# Reading a minibinder's interface with a Jannaschia DNA alkylation repair enzyme

The starting design is a 63-residue minibinder that lays three β-strands across a largely helical surface of its target, a DNA alkylation repair enzyme from Jannaschia. Every structure and outcome here is computed rather than measured, so real binding may differ.

Target sequence: MSGEDAVEGPAARHALQAKKAEIVEALRNLGETDRAAKDRAANRTDRETWGVPGEALNELAKDLRGALSVDQRVLIADAIWRDGVFDGRLLACKLLTQARIRPDGGAWTLLSAWVFHFDCRAIADAGAGALQRRLMADPERSEVLDEWAGASNVWTRRSVFAATAGFAKLVHPSDAQMAVRERVLGWAETMRDDKRPVIRQAIDAWLRDLSKHDPDRVAAFRAG

Starting design: MEINILRFKEPDFQLVTLFVQYKRKVYFFSEDSETKTFEEIVKELKKEAYKYIKKLEEKDALQ

Computed backbone of the complex, before any changes:
Amino acid sequence: MSGEDAVEGPAARHALQAKKAEIVEALRNLGETDRAAKDRAANRTDRETWGVPGEALNELAKDLRGALSVDQRVLIADAIWRDGVFDGRLLACKLLTQARIRPDGGAWTLLSAWVFHFDCRAIADAGAGALQRRLMADPERSEVLDEWAGASNVWTRRSVFAATAGFAKLVHPSDAQMAVRERVLGWAETMRDDKRPVIRQAIDAWLRDLSKHDPDRVAAFRAG
Amino acid sequence: MEINILRFKEPDFQLVTLFVQYKRKVYFFSEDSETKTFEEIVKELKKEAYKYIKKLEEKDALQ
């Protein structure tokens, strides 16, 4: 008996696995073959893809957020994410997309690890939506994104802009929220001449949103 | 080290899971019991997690 094997209970493990398997089967049954081909092409992904329509995936995620406890959602989302199916990773992110999660450290921890494994636009966008809620809940978490800004994975670097988009849109940001804005502008300055178009596009989009609320700051950034 | 405690509760038992990120990986430690309290399980899982992560830190320091 190893110490790690001794910490697993068969009845509880089977219940979690059964619930996960039920959810995965429901997700797969929503798939459409012609849409699967479109999703693979649009995202340039080699992942197994079932073609679940966006509205069906959102409805399933909504039902599950109502039916599962926060702890169940975190454990099930991780289990689904590990399977590596395209539609499953979208669902895993949407299970964790909620403004109020208490406690939210589990959701934050998983999303912060997953960001290094983003490999296409749809998954990166779904992850960014969930991450944004956690960053709004605790703006000091933005310190963690310094590592993402230096990552070799382009989708990881892009996430520092995608996950903070909401901060650019605030009408009356707090001091903590303004500090996040300045951190993002620092990353934008560092990556100004990034060779990857998705990074330049993410910077441009972030600055465009900010210009609606603080045009002088955008002008200052562009002049520097 | 940020530690996360999750409880998957069923009528007749509970599964307590602790997980922590070290570098870019998440490590899971779990236990169920009909006789131990939630607090007892958490204490044991924390001890196991700290011991395991310390070994990883020592291994990485030798790299």
């Amino acid at each position: 008996m190893s110490g790690e094997d001794a910490v697993e209970g068969p009845a509880a493990r089977h219940a979690l696995q059964a619930k996960k398997a039920e959810i995965v089967e429901a997700l797969r049954n929503l798939g459409e073959t012609d849409r699967a081909a479109k999703d693979r092409a649009a995202n340039r992904t080699d992942r197994e893809t079932w073609g679940v329509p966006g509205e069906a995936l959102n409805e399933l995620a909504k039902d599950l957020r109502g039916a599962l406890s926060v702890d169940q959602r975190v454990l099930i989302a991780d289990a689904i994410w590990r399977d590596g199916v395209f539609d499953g990773r979208l669902l895993a992110c949407k299970l964790l997309t909620q403004a109020r999660i208490r406690p939210d450290g589990g959701a934050w921890t998983l999303l912060s690890a997953w960001v290094f494994h983003f490999d296409c636009r749809a998954i990166a966008d779904a992850g960014a939506g969930a991450l944004q809620r956690r960053l709004m809940a605790d703006p000091e978490r933005s310190e963690v994104l310094d590592e993402w800004a230096g990552a070799s994975n382009v989708w990881t670097r892009r996430s520092v802009f995608a996950a903070t988009a909401g901060f650019a849109k605030l009408v009356h940001p707090s001091d903590a929220q303004m500090a996040v804005r300045e951190r993002v502008l620092g990353w934008a300055e560092t990556m100004r001449d990034d060779k990857r178009p998705v990074i330049r596009q993410a910077i441009d989009a972030w600055l465009r949103d900010l210009s609606k609320h603080d045009p002088d700051r955008v002008a200052a950034f562009r002049a520097g | 080290m940020e530690i996360n405690i999750l409880r998957f509760k069923e009528p007749d038992f509970q599964l307590v899971t602790l997980f922590v990120q070290y570098k870019r990986k998440v490590y899971f430690f779990s236990e169920d019991s009909e006789t131990k309290t939630f607090e007892e399980i958490v204490k044991e899982l924390k001890k196991e997690a700290y011991k395991y992560i310390k070994k990883l830190e020592e291994k990485d320091a030798l790299q």

On the binder's first strand, Asn4 hydrogen-bonds to target Gly106 and Thr109, Leu6 and Phe8 lie around target Leu75, and Arg7 makes a backbone hydrogen bond to target Asp71. The second strand brings Phe13, Leu15, Thr17 and Phe19 to the interface. Arg24 reaches the target from a loop, and the third strand adds Val26 and Phe28.

Each candidate is made from the best design so far, called the template, and compared with it.

## 1. L15M

Leu15, on the binder's second strand, rests against target Ala12. L15M vs. the template in predicted binding: advantage to the template.

The variant cannot be placed on the target with confidence, so its contacts are unknown. Both side chains are hydrophobic, but branched leucine may fit this spot better than the more flexible methionine. Leu15 stays.

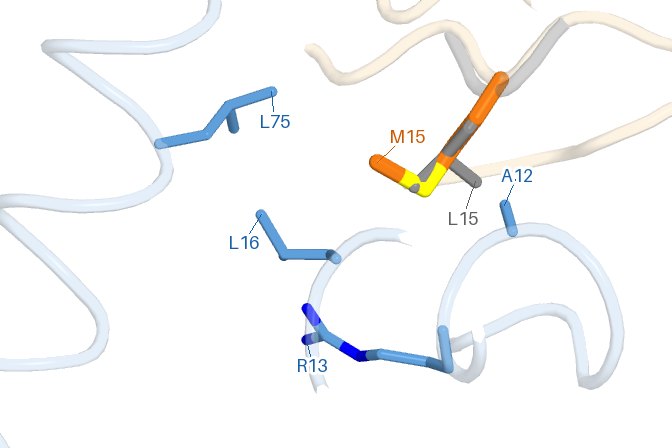
The L15M swap near target Ala12, Arg13, Leu16 and Leu75, with the old side chain in gray, the new one in orange and target residues in blue. Here and below, any dashes link polar atoms that lie close in one sampled model; a bond that most other predictions lack is treated as absent in the text.

## 2. R24A/E48D

The binder's loop residue Arg24 lies against target Phe116 and forms a salt bridge with target Glu147. Glu48, on the binder's helix, only grazes target Val7. Predicted binding strength for the R24A/E48D variant seems lower than for the template.

No reliable pose emerges. Alanine has neither arginine's reach nor its charge, which makes R24A the likelier cause, although the swaps are not tested separately. Neither is kept.

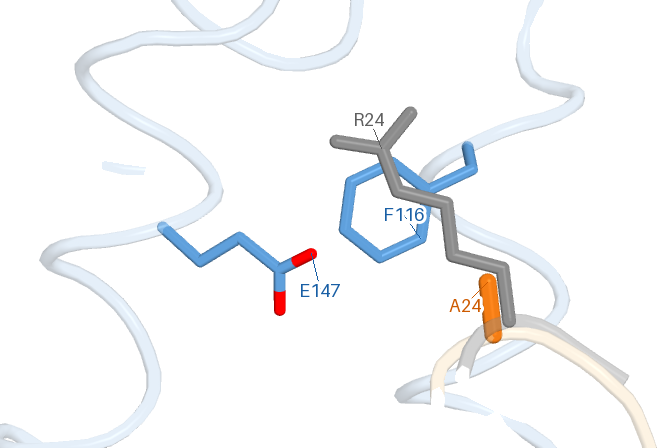
R24A, with the variant laid onto the template's pose, beside target Phe116 and Glu147.

## 3. F8V

Phe8, on the first strand, sits among target Ala15, Leu16, Gln72 and Leu75. Here is the call for F8V: modelled binding is down.

The variant's placement is uncertain. Valine is hydrophobic but short, and probably cannot span the two target helices that the ring touches. The template is unchanged.

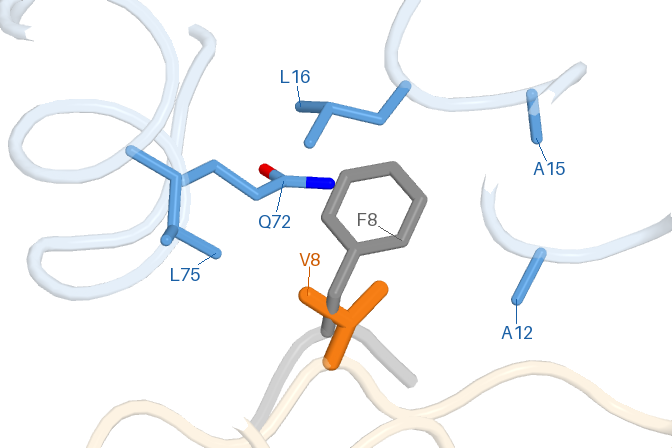
F8V overlaid on the template's pose, among target Ala12, Ala15, Leu16, Gln72 and Leu75.

## 4. F8W

The same Phe8, bridging target Ala15 and Leu16 on one side and Gln72 and Leu75 on the other, now becomes tryptophan. What happens to predicted binding with F8W is that it goes up sharply.

Trp8 keeps those partners and adds target Lys19 and Ile76, while binder Val26 loses touch with target Leu110. Valine, phenylalanine and tryptophan rank in order of size, suggesting that a broad ring buries more of this mostly nonpolar patch. F8W enters the template.

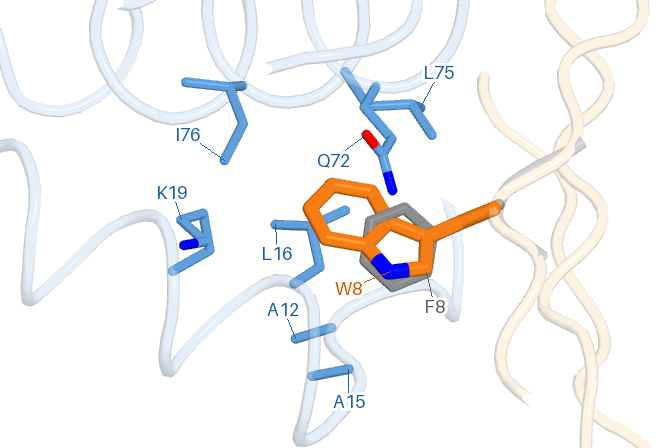
F8W among target Ala15, Leu16, Lys19, Gln72, Leu75 and Ile76.

## 5. F28R

In the current template, Phe28 on the third strand touches target Glu8, Asp78 and Arg82. F28R, when placed in the template, shifts computed binding favorably, and by a wide margin.

Arg28 forms salt bridges with target Asp5 and Asp78, and lies against target Arg82 despite their like charges. Elsewhere, binder Asn4 moves its backbone partner from target Gly106 to Gly105, and binder Phe19 trades target Gly106 and Thr109 for Leu75 and Asp78. A nonpolar ring offers little to charged neighbors, so pairing with the acids plausibly outweighs the nearby repulsion. F28R is carried forward.

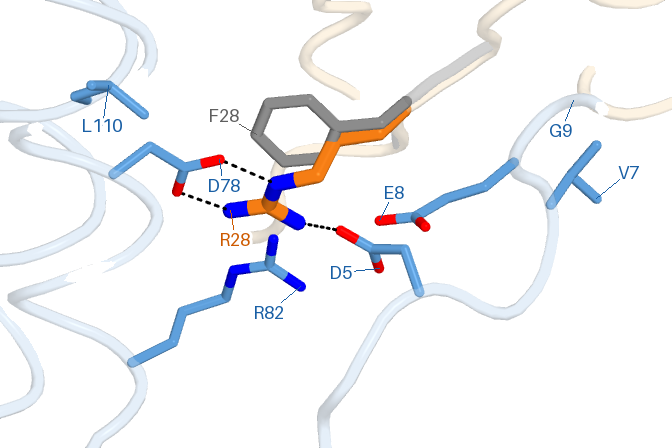
F28R with target Asp5, Glu8, Asp78 and Arg82.

## 6. L6R/E31H

Leu6, on the first strand, nestles against target Asp71, Val74 and Leu75, while Glu31 on the third strand has no consistent partner. The short version for L6R/E31H: much worse binding is predicted.

The variant has no dependable pose. Target Asp71 might seem to invite an arginine, but the swap would also push a charge against target Val74 and Leu75. That is the probable problem, though E31H may contribute. Both swaps are dropped.

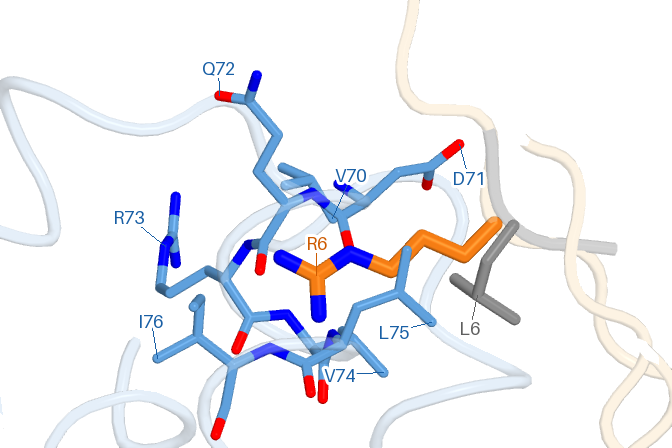
L6R superimposed on the template's pose, near target Asp71, Val74 and Leu75.

## 7. R28S/D32E

Both swaps fall on the third strand, where Arg28 pairs with target Asp5 and Asp78, and Asp32 with target Arg13. R28S/D32E vs. the template in expected binding: advantage to the template.

The binder shifts, and Ser28 makes no lasting contact. Glu32 hydrogen-bonds to the backbone of target Gly9, Ala12 and Arg13, and binder Val26 gains a backbone hydrogen bond to target Arg82. These gains apparently fail to repay the salt bridges lost at both positions. The template stands.

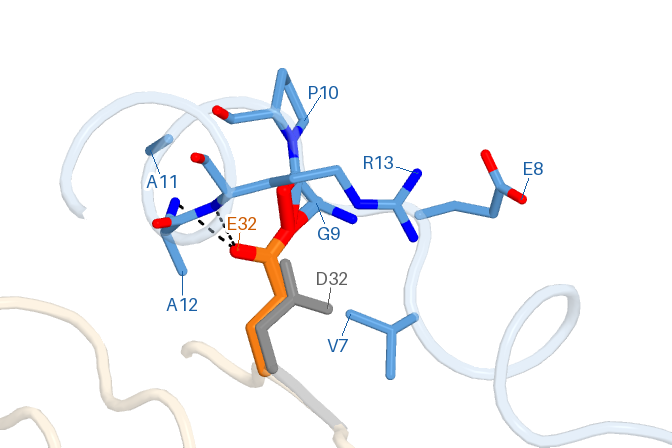
D32E alongside target Gly9, Ala12 and Arg13.

## 8. W8M

Binder Trp8 stretches from target Ala15, Leu16 and Lys19 across to Gln72, Leu75 and Ile76. Modelled binding strength for the W8M variant seems lower than for the template.

Met8 holds the first group and loses the second. As with valine, hydrophobicity alone appears insufficient without the breadth to engage both helices. Trp8 remains.

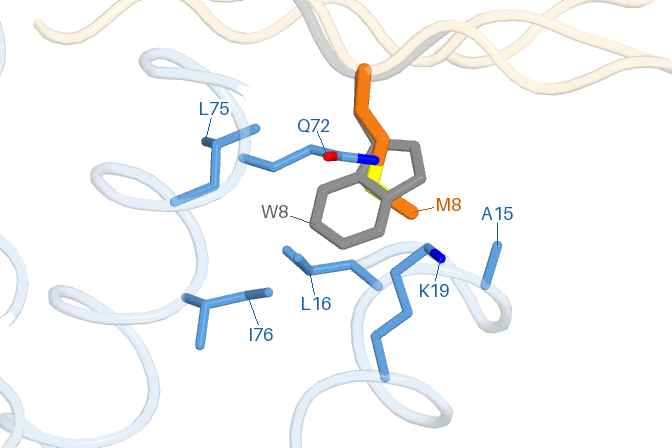
W8M with target Ala15, Leu16, Lys19, Gln72, Leu75 and Ile76.

## 9. F19K

Phe19, on the second strand, presses against target Val74, Leu75, Asp78 and Leu110. Here is the call for F19K: predicted binding is down steeply.

There is no trustworthy pose to inspect. Burying lysine among valine and leucines would strip water from its charge, a cost that target Asp78 presumably cannot cover. The template keeps Phe19.

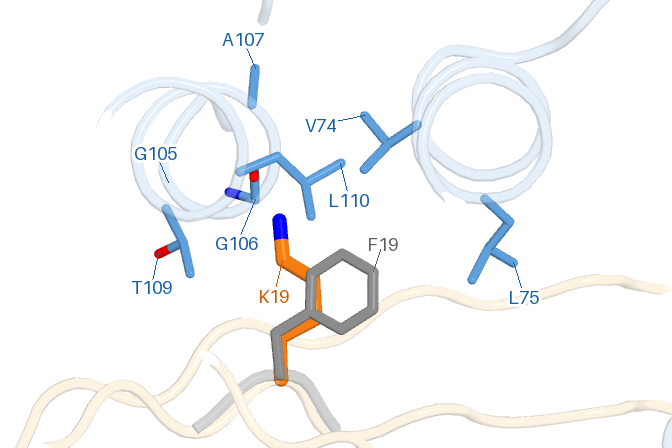
F19K laid onto the template's pose, near target Val74, Leu75, Thr109 and Leu110.

## 10. R28K

Binder Arg28 bridges to target Asp5 and Asp78 and leans on target Arg82. What happens to computed binding with R28K is that it goes down.

Lys28 keeps the Asp78 salt bridge but loses the one to Asp5. It also stays near the positive charge of Arg82 without packing against it. Charge alone seems insufficient here: arginine's flat guanidinium group can share hydrogen bonds more widely and can stack with another arginine. Arg28 is retained.

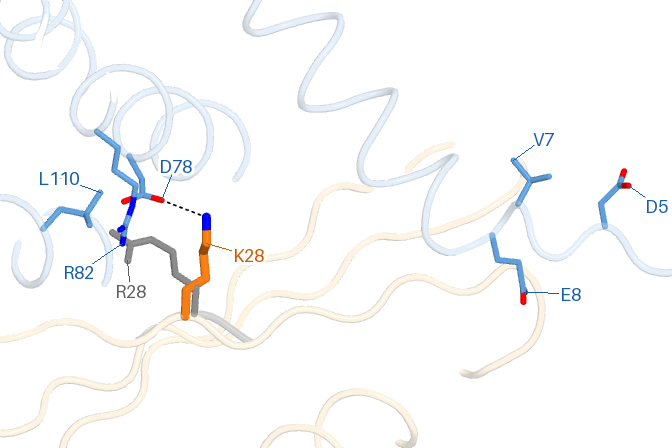
R28K near target Asp5, Asp78 and Arg82.

## 11. K46L

Lys46 sits on the binder's helix and has no regular contact with the target. K46L, when placed in the template, leaves predicted binding about where it was.

Leu46 does not engage the target either, which probably explains the tie. A salt bridge appears between binder Glu34 and target Arg13, without evident benefit. The swap is not adopted.

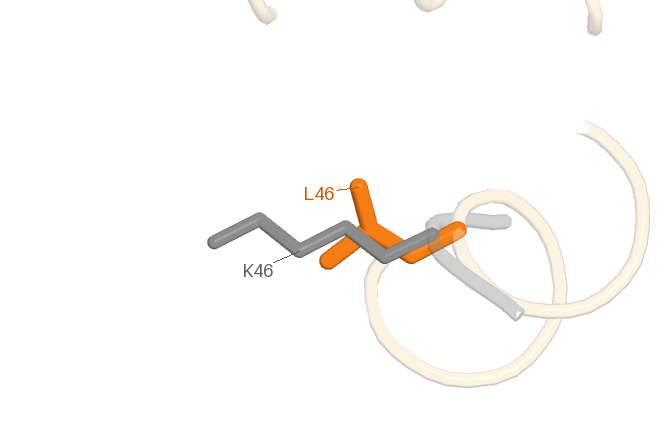
K46L, with no target residue close enough to be drawn.

## 12. Y27H/E48F

Neither Tyr27 on the third strand nor Glu48 on the binder's helix touches the target consistently in this template. The short version for Y27H/E48F: likely no change in modelled binding.

His27 and Phe48 are similarly uninvolved. Side chains alternate between the faces of a strand, so position 27 probably points away while its neighbor Arg28 faces the target. The template stays as it is.

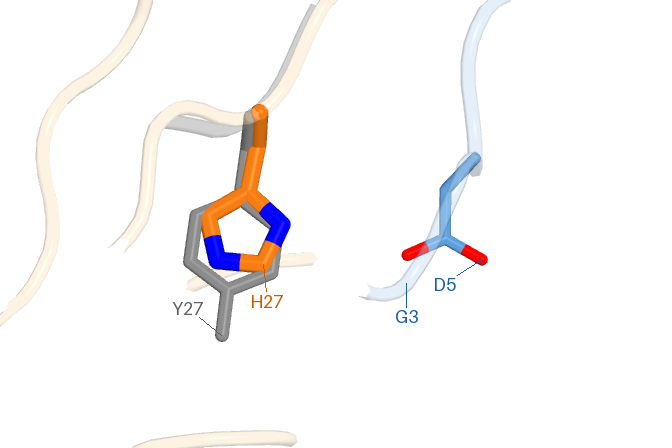
Y27H with target Gly3 and Asp5.

## 13. N4D

Asn4, on the first strand, lies over target Gly105 and Gly106, hydrogen-bonding to the Gly105 backbone and to target Thr109. N4D vs. the template in predicted binding: roughly a tie.

Asp4 covers the same glycines and keeps the Thr109 bond, with Gly106 now its backbone partner. A small polar side chain seems to serve here whether neutral or acidic. Asn4 is kept.

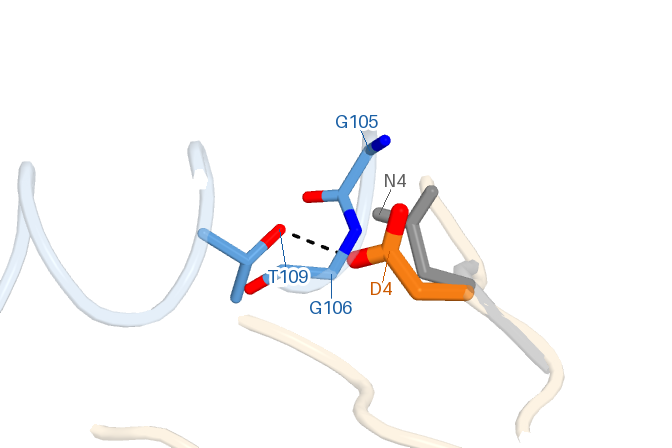
N4D beside target Gly105, Gly106 and Thr109.

## 14. F13S/D32V

Binder Phe13, on the second strand, and Asp32, on the third, both touch target Arg13, with Asp32 forming a salt bridge. Expected binding strength for the F13S/D32V variant seems higher than for the template.

The binder settles into a shifted pose. Ser13 hydrogen-bonds to the backbone of target Ala12, and Val32 meets target Pro10. Binder Trp8 and Glu10 also gain contact with Ala12, while binder Phe19 and Gln21 let go of target Leu75 and Thr109, respectively. The new pair may let this stretch of the target fit more snugly, but neither swap can be credited alone. Both join the template.

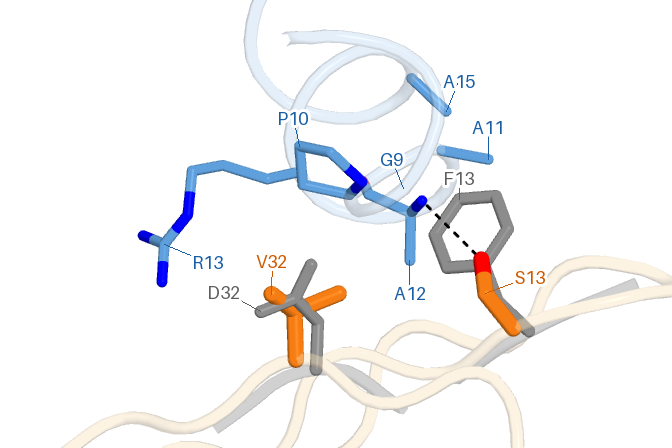
F13S and D32V around target Pro10, Ala12 and Arg13.

## 15. L6Y

Binder Leu6 still rests against target Asp71, Val74 and Leu75. Here is the call for L6Y: computed binding is down.

Tyr6 keeps those partners and adds a hydrogen bond to the backbone of target Gly106, while binder Phe19 exchanges target Val74 for Leu75. The contacts alone do not explain the decline, though the larger ring may crowd Phe19. Leu6 stays.

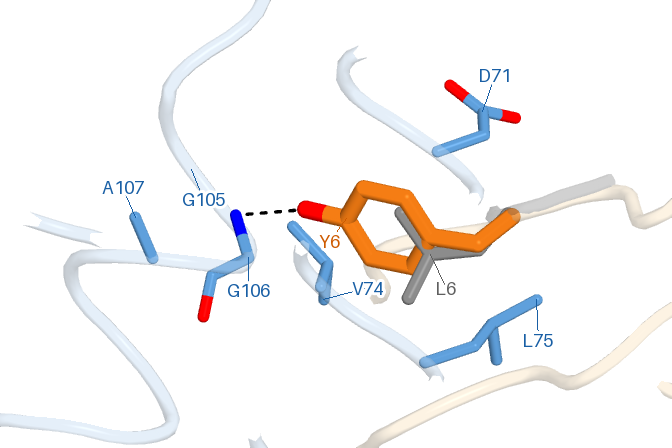
L6Y among target Asp71, Val74, Leu75 and Gly106.

## What this target wants from a binder

The best design is candidate 14, which carries F8W/F13S/F28R/D32V relative to the start. Its interface is modelled with confidence, and its predicted binding is far better than the starting design's.

Final design: MEINILRWKEPDSQLVTLFVQYKRKVYRFSEVSETKTFEEIVKELKKEAYKYIKKLEEKDALQ

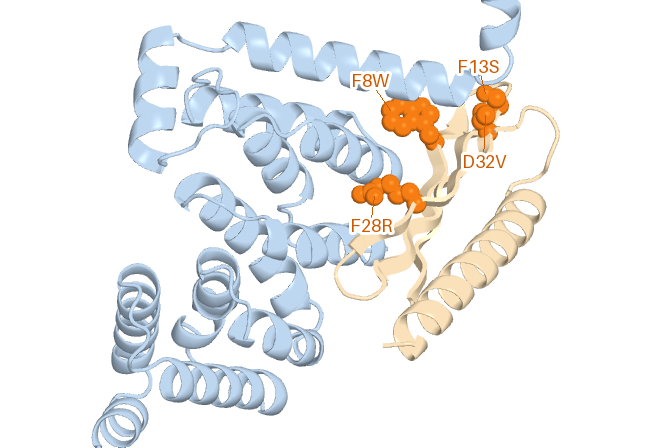
The whole final complex, with the target in pale blue, the binder in pale orange and the side chains that differ from the start as orange spheres.

The predictions favor a hydrophobic center fitted to the surface around target Leu16, Val74, Leu75 and Leu110. Binder position 8 does best with tryptophan, which spans two helices, ahead of phenylalanine, methionine and valine. Bulk does not help everywhere, since leucine beats tyrosine at position 6. Leucine is also preferred to methionine at 15, and phenylalanine is strongly preferred to lysine at 19.

Around that center, they favor arginine at binder position 28, facing target Asp78, over either phenylalanine or lysine. Position 4 accepts asparagine or aspartate as a hydrogen-bonding partner for target Thr109. With the caution due to paired swaps, they also support keeping Arg24 beside target Phe116 and Glu147, and combining Ser13 with Val32 near target Ala12 and Pro10.

The changes to avoid, on these predictions, are shrinking position 8, giving up Arg28, and putting positive charge into the hydrophobic center at 19 and probably at 6, even with an acid nearby. The swaps tried away from the interface, at binder positions 27, 46 and 48, offer no predicted gain.